The target was bacterial dUTP diphosphatase.

Target sequence: MQKNDEILYIKRINKFKLPLPAYHKGNGLDLRTSQNITLKPGKKVLVPTGFSIALPKDSIGLIKDRSSLAKKSLHVLAGVIDEDYRGEIGILLINLGKETFHAEKGSRIAQLLILPTKKVKVVEKKKLSLTSRGKNGWGSSGLS

Starting nanobody, numbered sequentially along the chain: EVQLVESGGGLVQAGGSLRLSCVASGITVSNAALAWYRQPPGNERDWVATIYEDLTNYADSVKGRFTVSRDNAKNTLYLQMNSLEPEDTATYYCWDWRHGIWGQGTLVTVSS

Folding the sequences together gives this model.
Amino acid sequence: MQKNDEILYIKRINKFKLPLPAYHKGNGLDLRTSQNITLKPGKKVLVPTGFSIALPKDSIGLIKDRSSLAKKSLHVLAGVIDEDYRGEIGILLINLGKETFHAEKGSRIAQLLILPTKKVKVVEKKKLSLTSRGKNGWGSSGLS
Amino acid sequence: EVQLVESGGGLVQAGGSLRLSCVASGITVSNAALAWYRQPPGNERDWVATIYEDLTNYADSVKGRFTVSRDNAKNTLYLQMNSLEPEDTATYYCWDWRHGIWGQGTLVTVSS
């Protein structure tokens, strides 16, 4: 079983015992707050997770909303973690709703996607080549 | 090289005040995400406050009593602690979020 040439190393910033980030019900690793949160409408907070990470080579981390919190108008700002970042993973969260948001230490606040990167040379052209998809665009299966 | 040096700790009576300082080098305090943590004797480090640009945030246990601020000319982070309680007794640490650097800590003891 080719389990991993894709390993995410994680380091605890302090000694408290929150669960490691893990896949729960999808493709994102759960990120939890290491502190109680109270976030009033219109305000932002930098949520500590208590972890730092070492990303796999040629990857980035992307912190994204959990749908359950997005339904409450909570939104993650920014969230790109570069390959060489070794600081604490923080979640920059904004409350776009009308009610104060509360969460206890250990609550799942966001998710972390690990994505491959591609570096490119940017070249301007006057015309771009056509593709086999043309204006029909969506090659997802044709099974229907 | 990032370095953080805390000072200003000491013995204080309950109800009293202290101001802690964290002098930074190797970073510009005005642009950094910085935090204060504290470690009570025999316990884990607890988050106290964060400052990042114009954003400040405080642990519930210290709201209204503690204030974090910066002096950019001195490249220094402050923690003003008022109405101190015995439960505030701890070693207080400055934390550079981005570089993962702790200071050496300064001990605050609040006696009843």
């Amino acid at each position: 079983m080719q389990k991993n040439d894709e390993i995410l190393y994680i380091k605890r910033i302090n000694k408290f015992k929150l669960p490691l980030p893990a896949y729960h019900k999808g493709n994102g690793l759960d990120l939890r707050t290491s502190q109680n949160i109270t976030l009033k409408p219109g305000k932002k907070v930098l949520v500590p997770t208590g972890f730092s990470i070492a990303l796999p080579k040629d990857s980035i981390g992307l912190i994204k909303d959990r749908s359950s919190l997005a339904k409450k108008s909570l939104h993650v700002l920014a969230g790109v973690i570069d390959e060489d970042y070794r600081g604490e993973i923080g979640i920059l969260l904004i409350n776009l709703g009308k009610e104060t948001f509360h969460a206890e230490k250990g609550s799942r606040i966001a998710q972390l996607l690990i994505l491959p990167t591609k570096k490119v040379k940017v070249v301007e052209k006057k015309k771009l080549s056509l593709t086999s998809r043309g204006k029909n665009g969506w090659g997802s299966s044709g099974l229907s | 090289e990032v370095q953080l040096v805390e000072s200003g700790g000491g013995l204080v009576q309950a109800g009293g005040s202290l101001r802690l300082s964290c002098v930074a080098s190797g970073i510009t305090v005005s642009n950094a995400a910085l935090a204060w943590y504290r470690q009570p004797p025999g316990n884990e480090r607890d988050w106290v406050a964060t400052i990042y640009e114009d954003l400040t945030n405080y642990a519930d246990s210290v709201k209204g009593r503690f204030t974090v601020s910066r002096d950019n000319a001195k490249n220094t982070l402050y923690l003003q602690m008022n109405s101190l309680e015995p439960e505030d007794t701890a070693t207080y640490y400055c934390w550079d979020w981005r570089h993962g650097i702790w200071g050496q800590g300064t001990l605050v003891t609040v006696s009843s």

None of these binders was made or assayed, so every structure and every effect on binding is a prediction.

The first step combined W95I and W97R in the binder's CDR3, and the variant was predicted to bind much more weakly. W95 had rested against target I13 and hydrogen-bonded to E88, while W97 had covered target L46, V47, P48, E88 and G90. No reliable pose emerged without them. Losing the large rings and bringing a charge to a mostly nonpolar patch were both plausible causes, so the starting design remained the current lead.

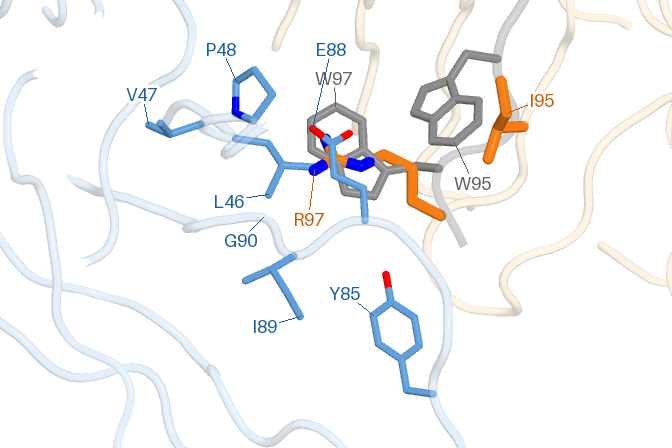
W95I and W97R are shown near target L46, P48 and E88, with old side chains in gray, new ones in orange and target residues in blue. Throughout, dashed lines are the polar contacts of just the one model drawn; the text goes by what most predictions agree on, which may be fewer bonds.

With W97M and R98H, the binder was expected to be stronger. M97 touched less of the target than tryptophan had, but kept L46, P48 and the backbone hydrogen bond with E88, probably because a flexible, nonpolar chain suited that surface. H98 retained the backbone bond with target G87 and added contact with Y85. In the framework, binder R45 gained a backbone bond and D46 a salt bridge, both with target K15. Neither replacement could be credited alone, and both entered the current lead.

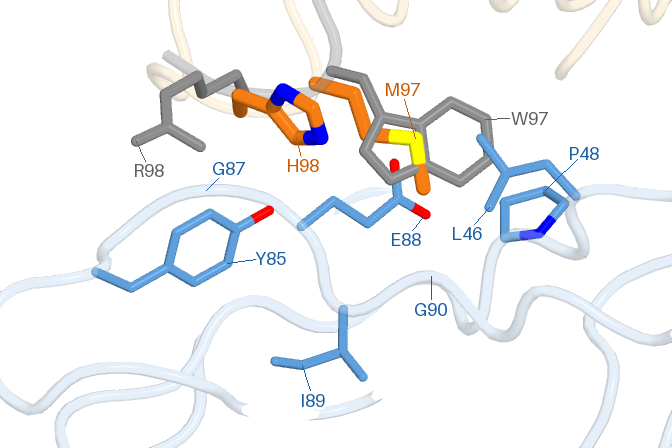
W97M and R98H are shown with target L46, P48, Y85, G87 and E88.

Y52I, in CDR2, left predicted binding about the same. Tyrosine had leaned on target L46, and isoleucine reached P48 as well. Hydrogen bonds shifted around target Q35 and N36, while contacts with K15 and K44 were lost. The gains and losses may have cancelled, and Y52 was kept.

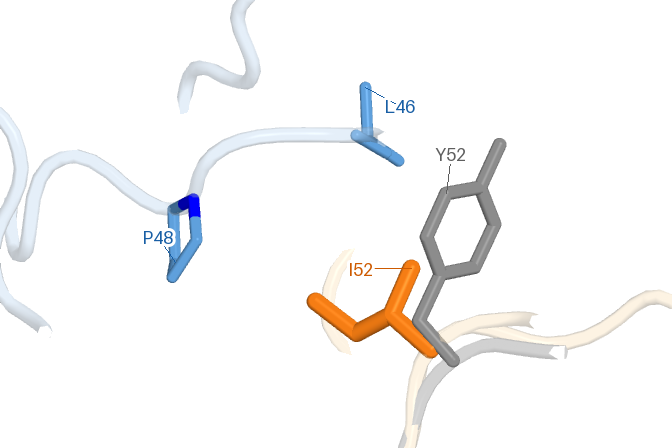
Y52I is shown beside target L46 and P48, with the old binder laid onto the new pose.

The next step, H98Y, was also predicted to bind about as tightly as the current lead. Tyrosine reproduced histidine's contact with target Y85 and its backbone bond with G87, although binder M97 lost touch with P48. The larger ring apparently offered nothing extra, so H98 stayed.

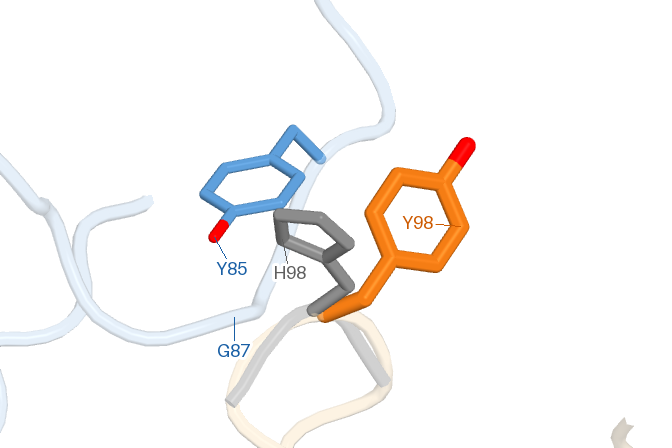
H98Y is shown with target Y85 and G87.

M97K together with G100K gave what was expected to be a far weaker binder. M97 had lain against target L46, P48 and E88, and G100 had only grazed G87; the variant could not be placed with confidence. Lysine resembles methionine in length, but its charged tip is costly to bury. That may have been the problem, though crowding at position 100 could have contributed. Both replacements were dropped.

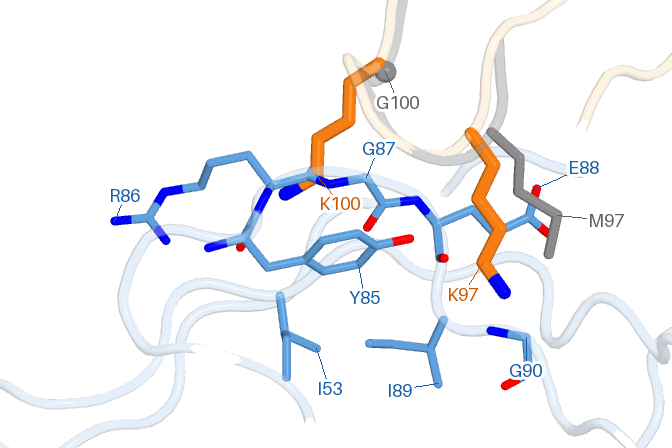
M97K and G100K are shown near target Y85 through G90, with the variant laid onto the earlier design's pose.

M97Q alone was predicted to weaken binding greatly. The methionine contacts with target L46, P48 and E88 gave way to an uncertain pose. Glutamine is uncharged and close to methionine in size, which suggested that polarity was enough to upset this site: an amide needs hydrogen-bond partners that leucine and proline side chains cannot supply. M97 was retained.

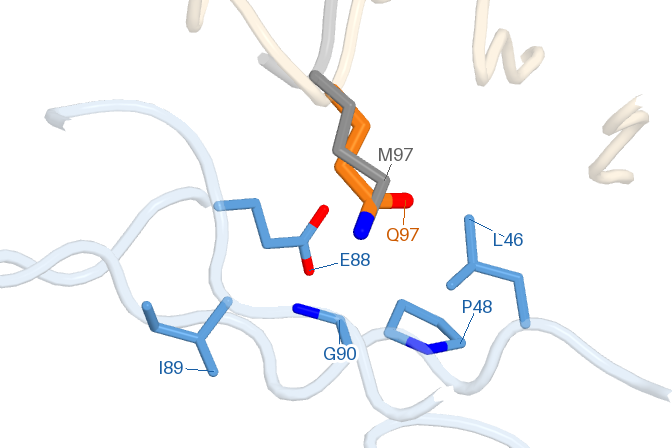
M97Q is shown with target L46, P48, E88 and G90.

The variant carrying T50K, in CDR2, was expected to be a weaker binder. Threonine had only brushed target L46, whereas lysine pressed against it. Elsewhere, binder Y37 lost contact with target I13, and hydrogen bonds to target K15 and N36 disappeared. The longer, charged chain may have nudged the framework out of place, and it was not adopted.

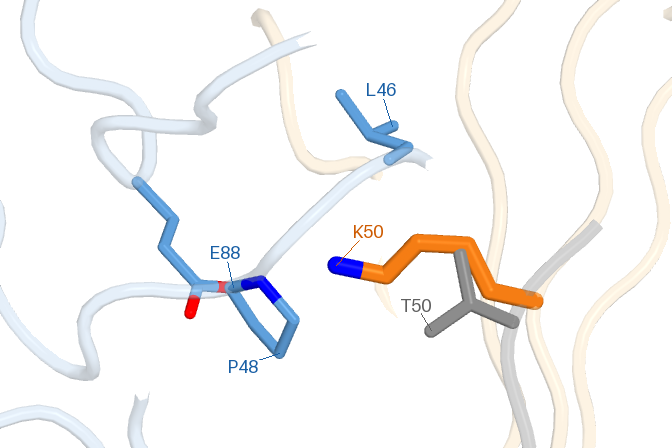
T50K is shown with target L46, P48 and E88.

M97Y was predicted to bind more weakly. Tyrosine kept target L46 and the backbone bond with E88 and added a hydrogen bond involving backbone with Y85, but it gave up P48. Binder Y37, W47 and T50 all gained contacts, so the contacts did not readily explain the decline. A rigid ring with a polar tip perhaps fitted less comfortably than methionine, which stayed.

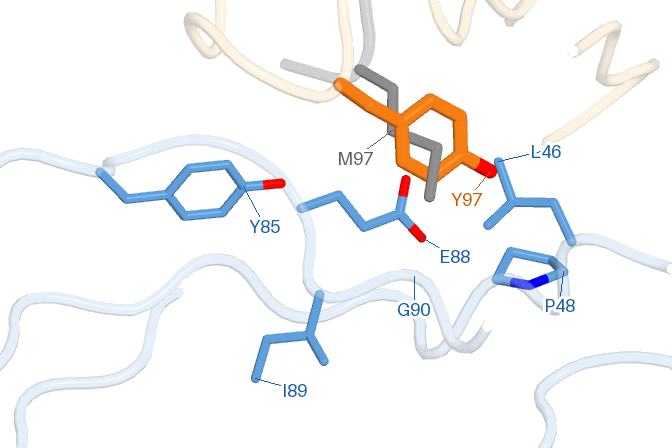
M97Y is shown with target L46, P48, Y85 and E88.

After H98V, predicted binding was essentially unchanged. Valine only skimmed target Y85 and G87, where histidine had made a firm contact and a backbone bond. Binder Y37's contact with target I13 and D46's salt bridge with K15 also went. These interactions therefore seemed dispensable, and the current lead kept H98.

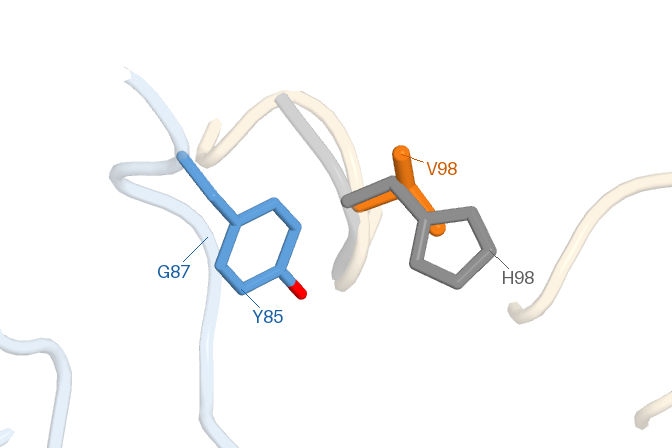
H98V is shown with target Y85 and G87.

Pairing N57Y in CDR2 with H99N in CDR3 produced a binder expected to be weaker. N57 had lightly touched target Q35 and V45, and tyrosine settled against V45, while binder M97 lost P48. Position 99 grazed target G87 both before and after. The bulky ring may have shifted the binder, but this step could not separate the replacements, and neither was kept.

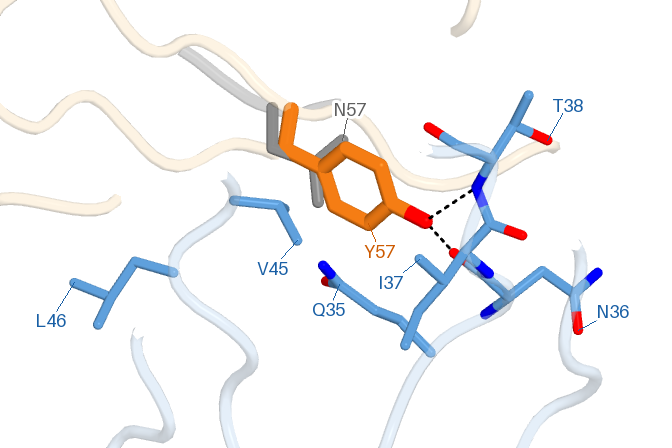
N57Y is shown with target Q35, N36, V45 and L46.

On its own, H99N was predicted to bind about as well as the current lead. Like histidine, asparagine made only glancing contact with target G87, as expected at the edge of an interface. This pointed to N57Y as the likelier cause of the previous decline. H99 stayed.

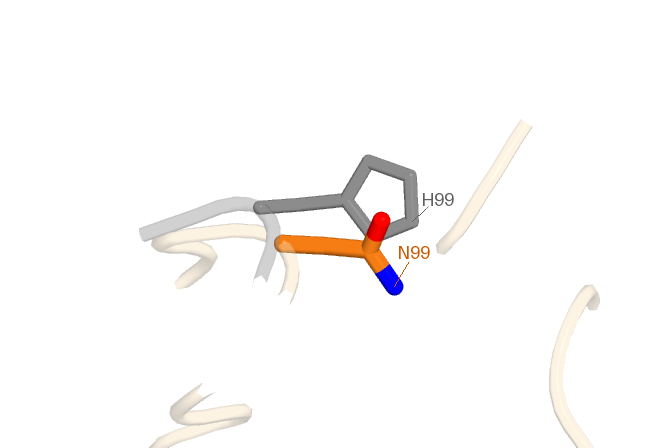
H99N is shown with no target residue close enough to be drawn.

With N57D, the nanobody was predicted to bind more tightly. Aspartate sat against target V45, which asparagine had only brushed, although binder R45 and D46 lost their interactions with target K15. The contacts gave no clear reason for the gain. A small acidic residue might have suited the nearby target lysines, but no salt bridge from D57 appeared. D57 joined the current lead.

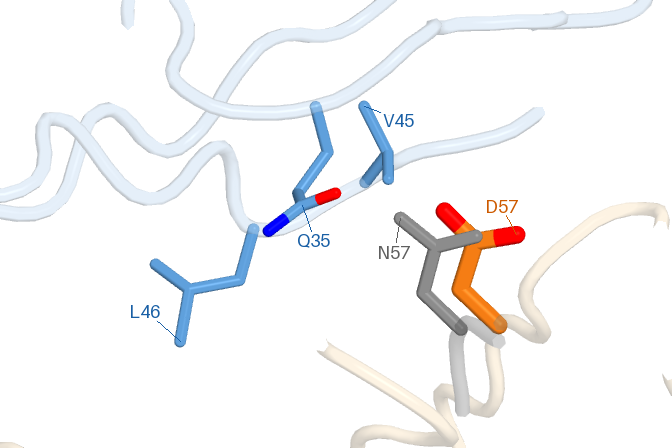
N57D is shown with target Q35, V45 and L46.

W95S was expected to make a much weaker binder. Tryptophan had lain against target I13 and E88 and hydrogen-bonded to the latter, whereas the serine variant had no dependable pose. An indole offers a broad nonpolar face and a hydrogen-bond donor together, which neither serine nor the earlier isoleucine could match. W95 was kept.

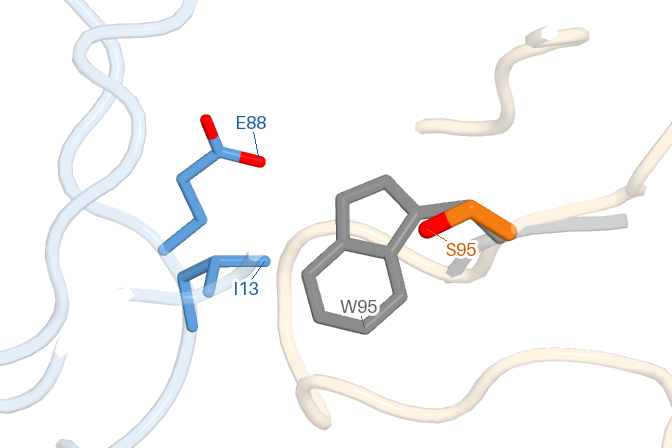
W95S is shown with target I13 and E88.

Weaker binding was predicted for T50H. In the current lead, threonine made no consistent target contact, while histidine formed a hydrogen bond to the backbone of target L46. As with lysine, a new contact came with a poorer result, suggesting that there was little room for a larger side chain. T50 stayed.

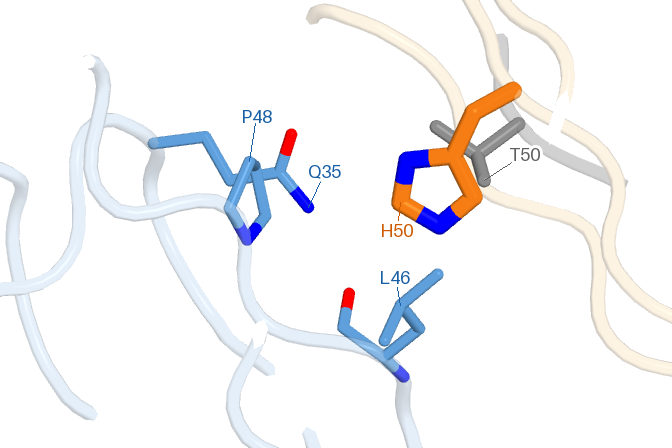
T50H is shown with target Q35, L46 and P48.

G100A, in CDR3, was expected to yield a stronger binder. Glycine had grazed target G87, and alanine came lightly against target S52 and R86 as well. The added methyl group may have filled a small gap or stiffened the loop, since such faint contacts explained little by themselves. A100 was carried into the current lead.

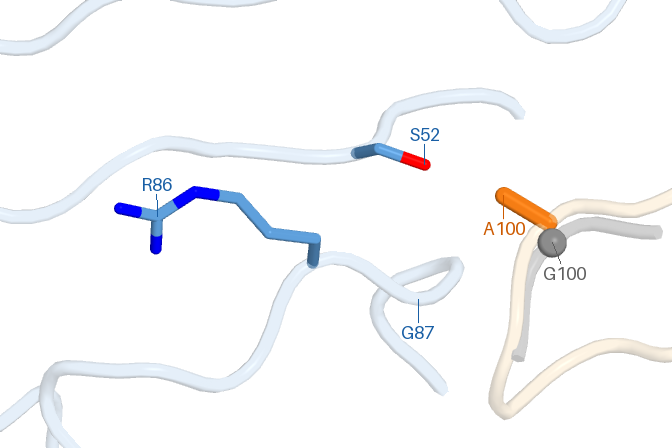
G100A is shown with target S52, R86 and G87.

The combination of Y52M and M97K was predicted to bind far more weakly. Binder Y52 had rested on target L46, and M97 on L46, P48, E88 and G90, but no credible pose remained. Given the earlier results with polar residues at position 97, lysine was the likelier cause, although Y52M was never tried alone. Neither was kept.

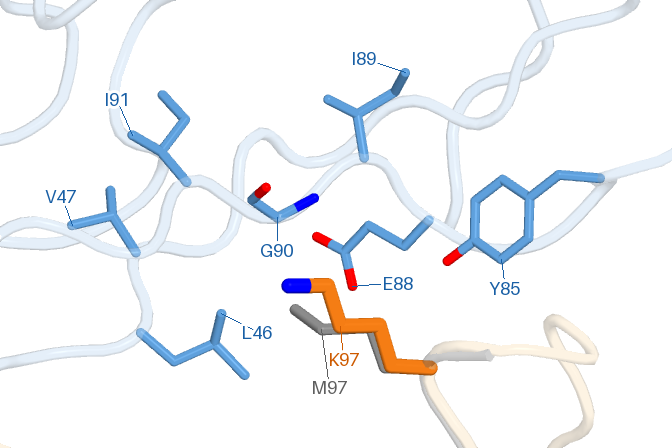
M97K is shown near target L46, E88 and G90, with the variant laid onto the earlier design's pose.

The best design overall carried N57D, W97M, R98H and G100A. It had a confidently modelled interface and was predicted to bind much more tightly than the starting nanobody.

Final sequence: EVQLVESGGGLVQAGGSLRLSCVASGITVSNAALAWYRQPPGNERDWVATIYEDLTDYADSVKGRFTVSRDNAKNTLYLQMNSLEPEDTATYYCWDMHHAIWGQGTLVTVSS

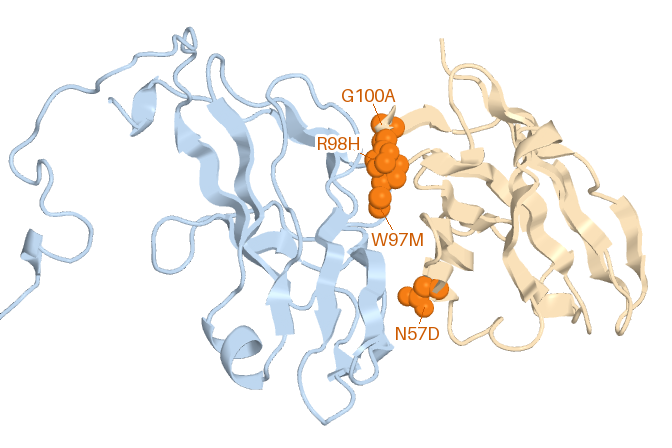
The whole final complex is shown with the target in pale blue, the binder in pale orange and the side chains that differ from the start as orange spheres.

For this target, the predictions favored an interface built on binder positions 95 and 97. Position 95 called for tryptophan, lying against target I13 and hydrogen-bonding to E88. Position 97 called for a nonpolar side chain, best represented by methionine, covering target L46, P48 and G90 while its backbone paired with E88. Around this core, binder E44, W47, Y52, L55 and W102 met target K15, Q35, L46, K44 and I13, respectively, though of these only Y52 was varied.

At the margins, the predictions favored small residues: aspartate at binder position 57 beside target V45, threonine at 50 and alanine at 100. They tolerated isoleucine at 52, tyrosine or valine at 98 and asparagine at 99. They argued against charged or polar residues at 97, smaller residues at 95, and added bulk at 50 and probably 57, even when that bulk made a new contact.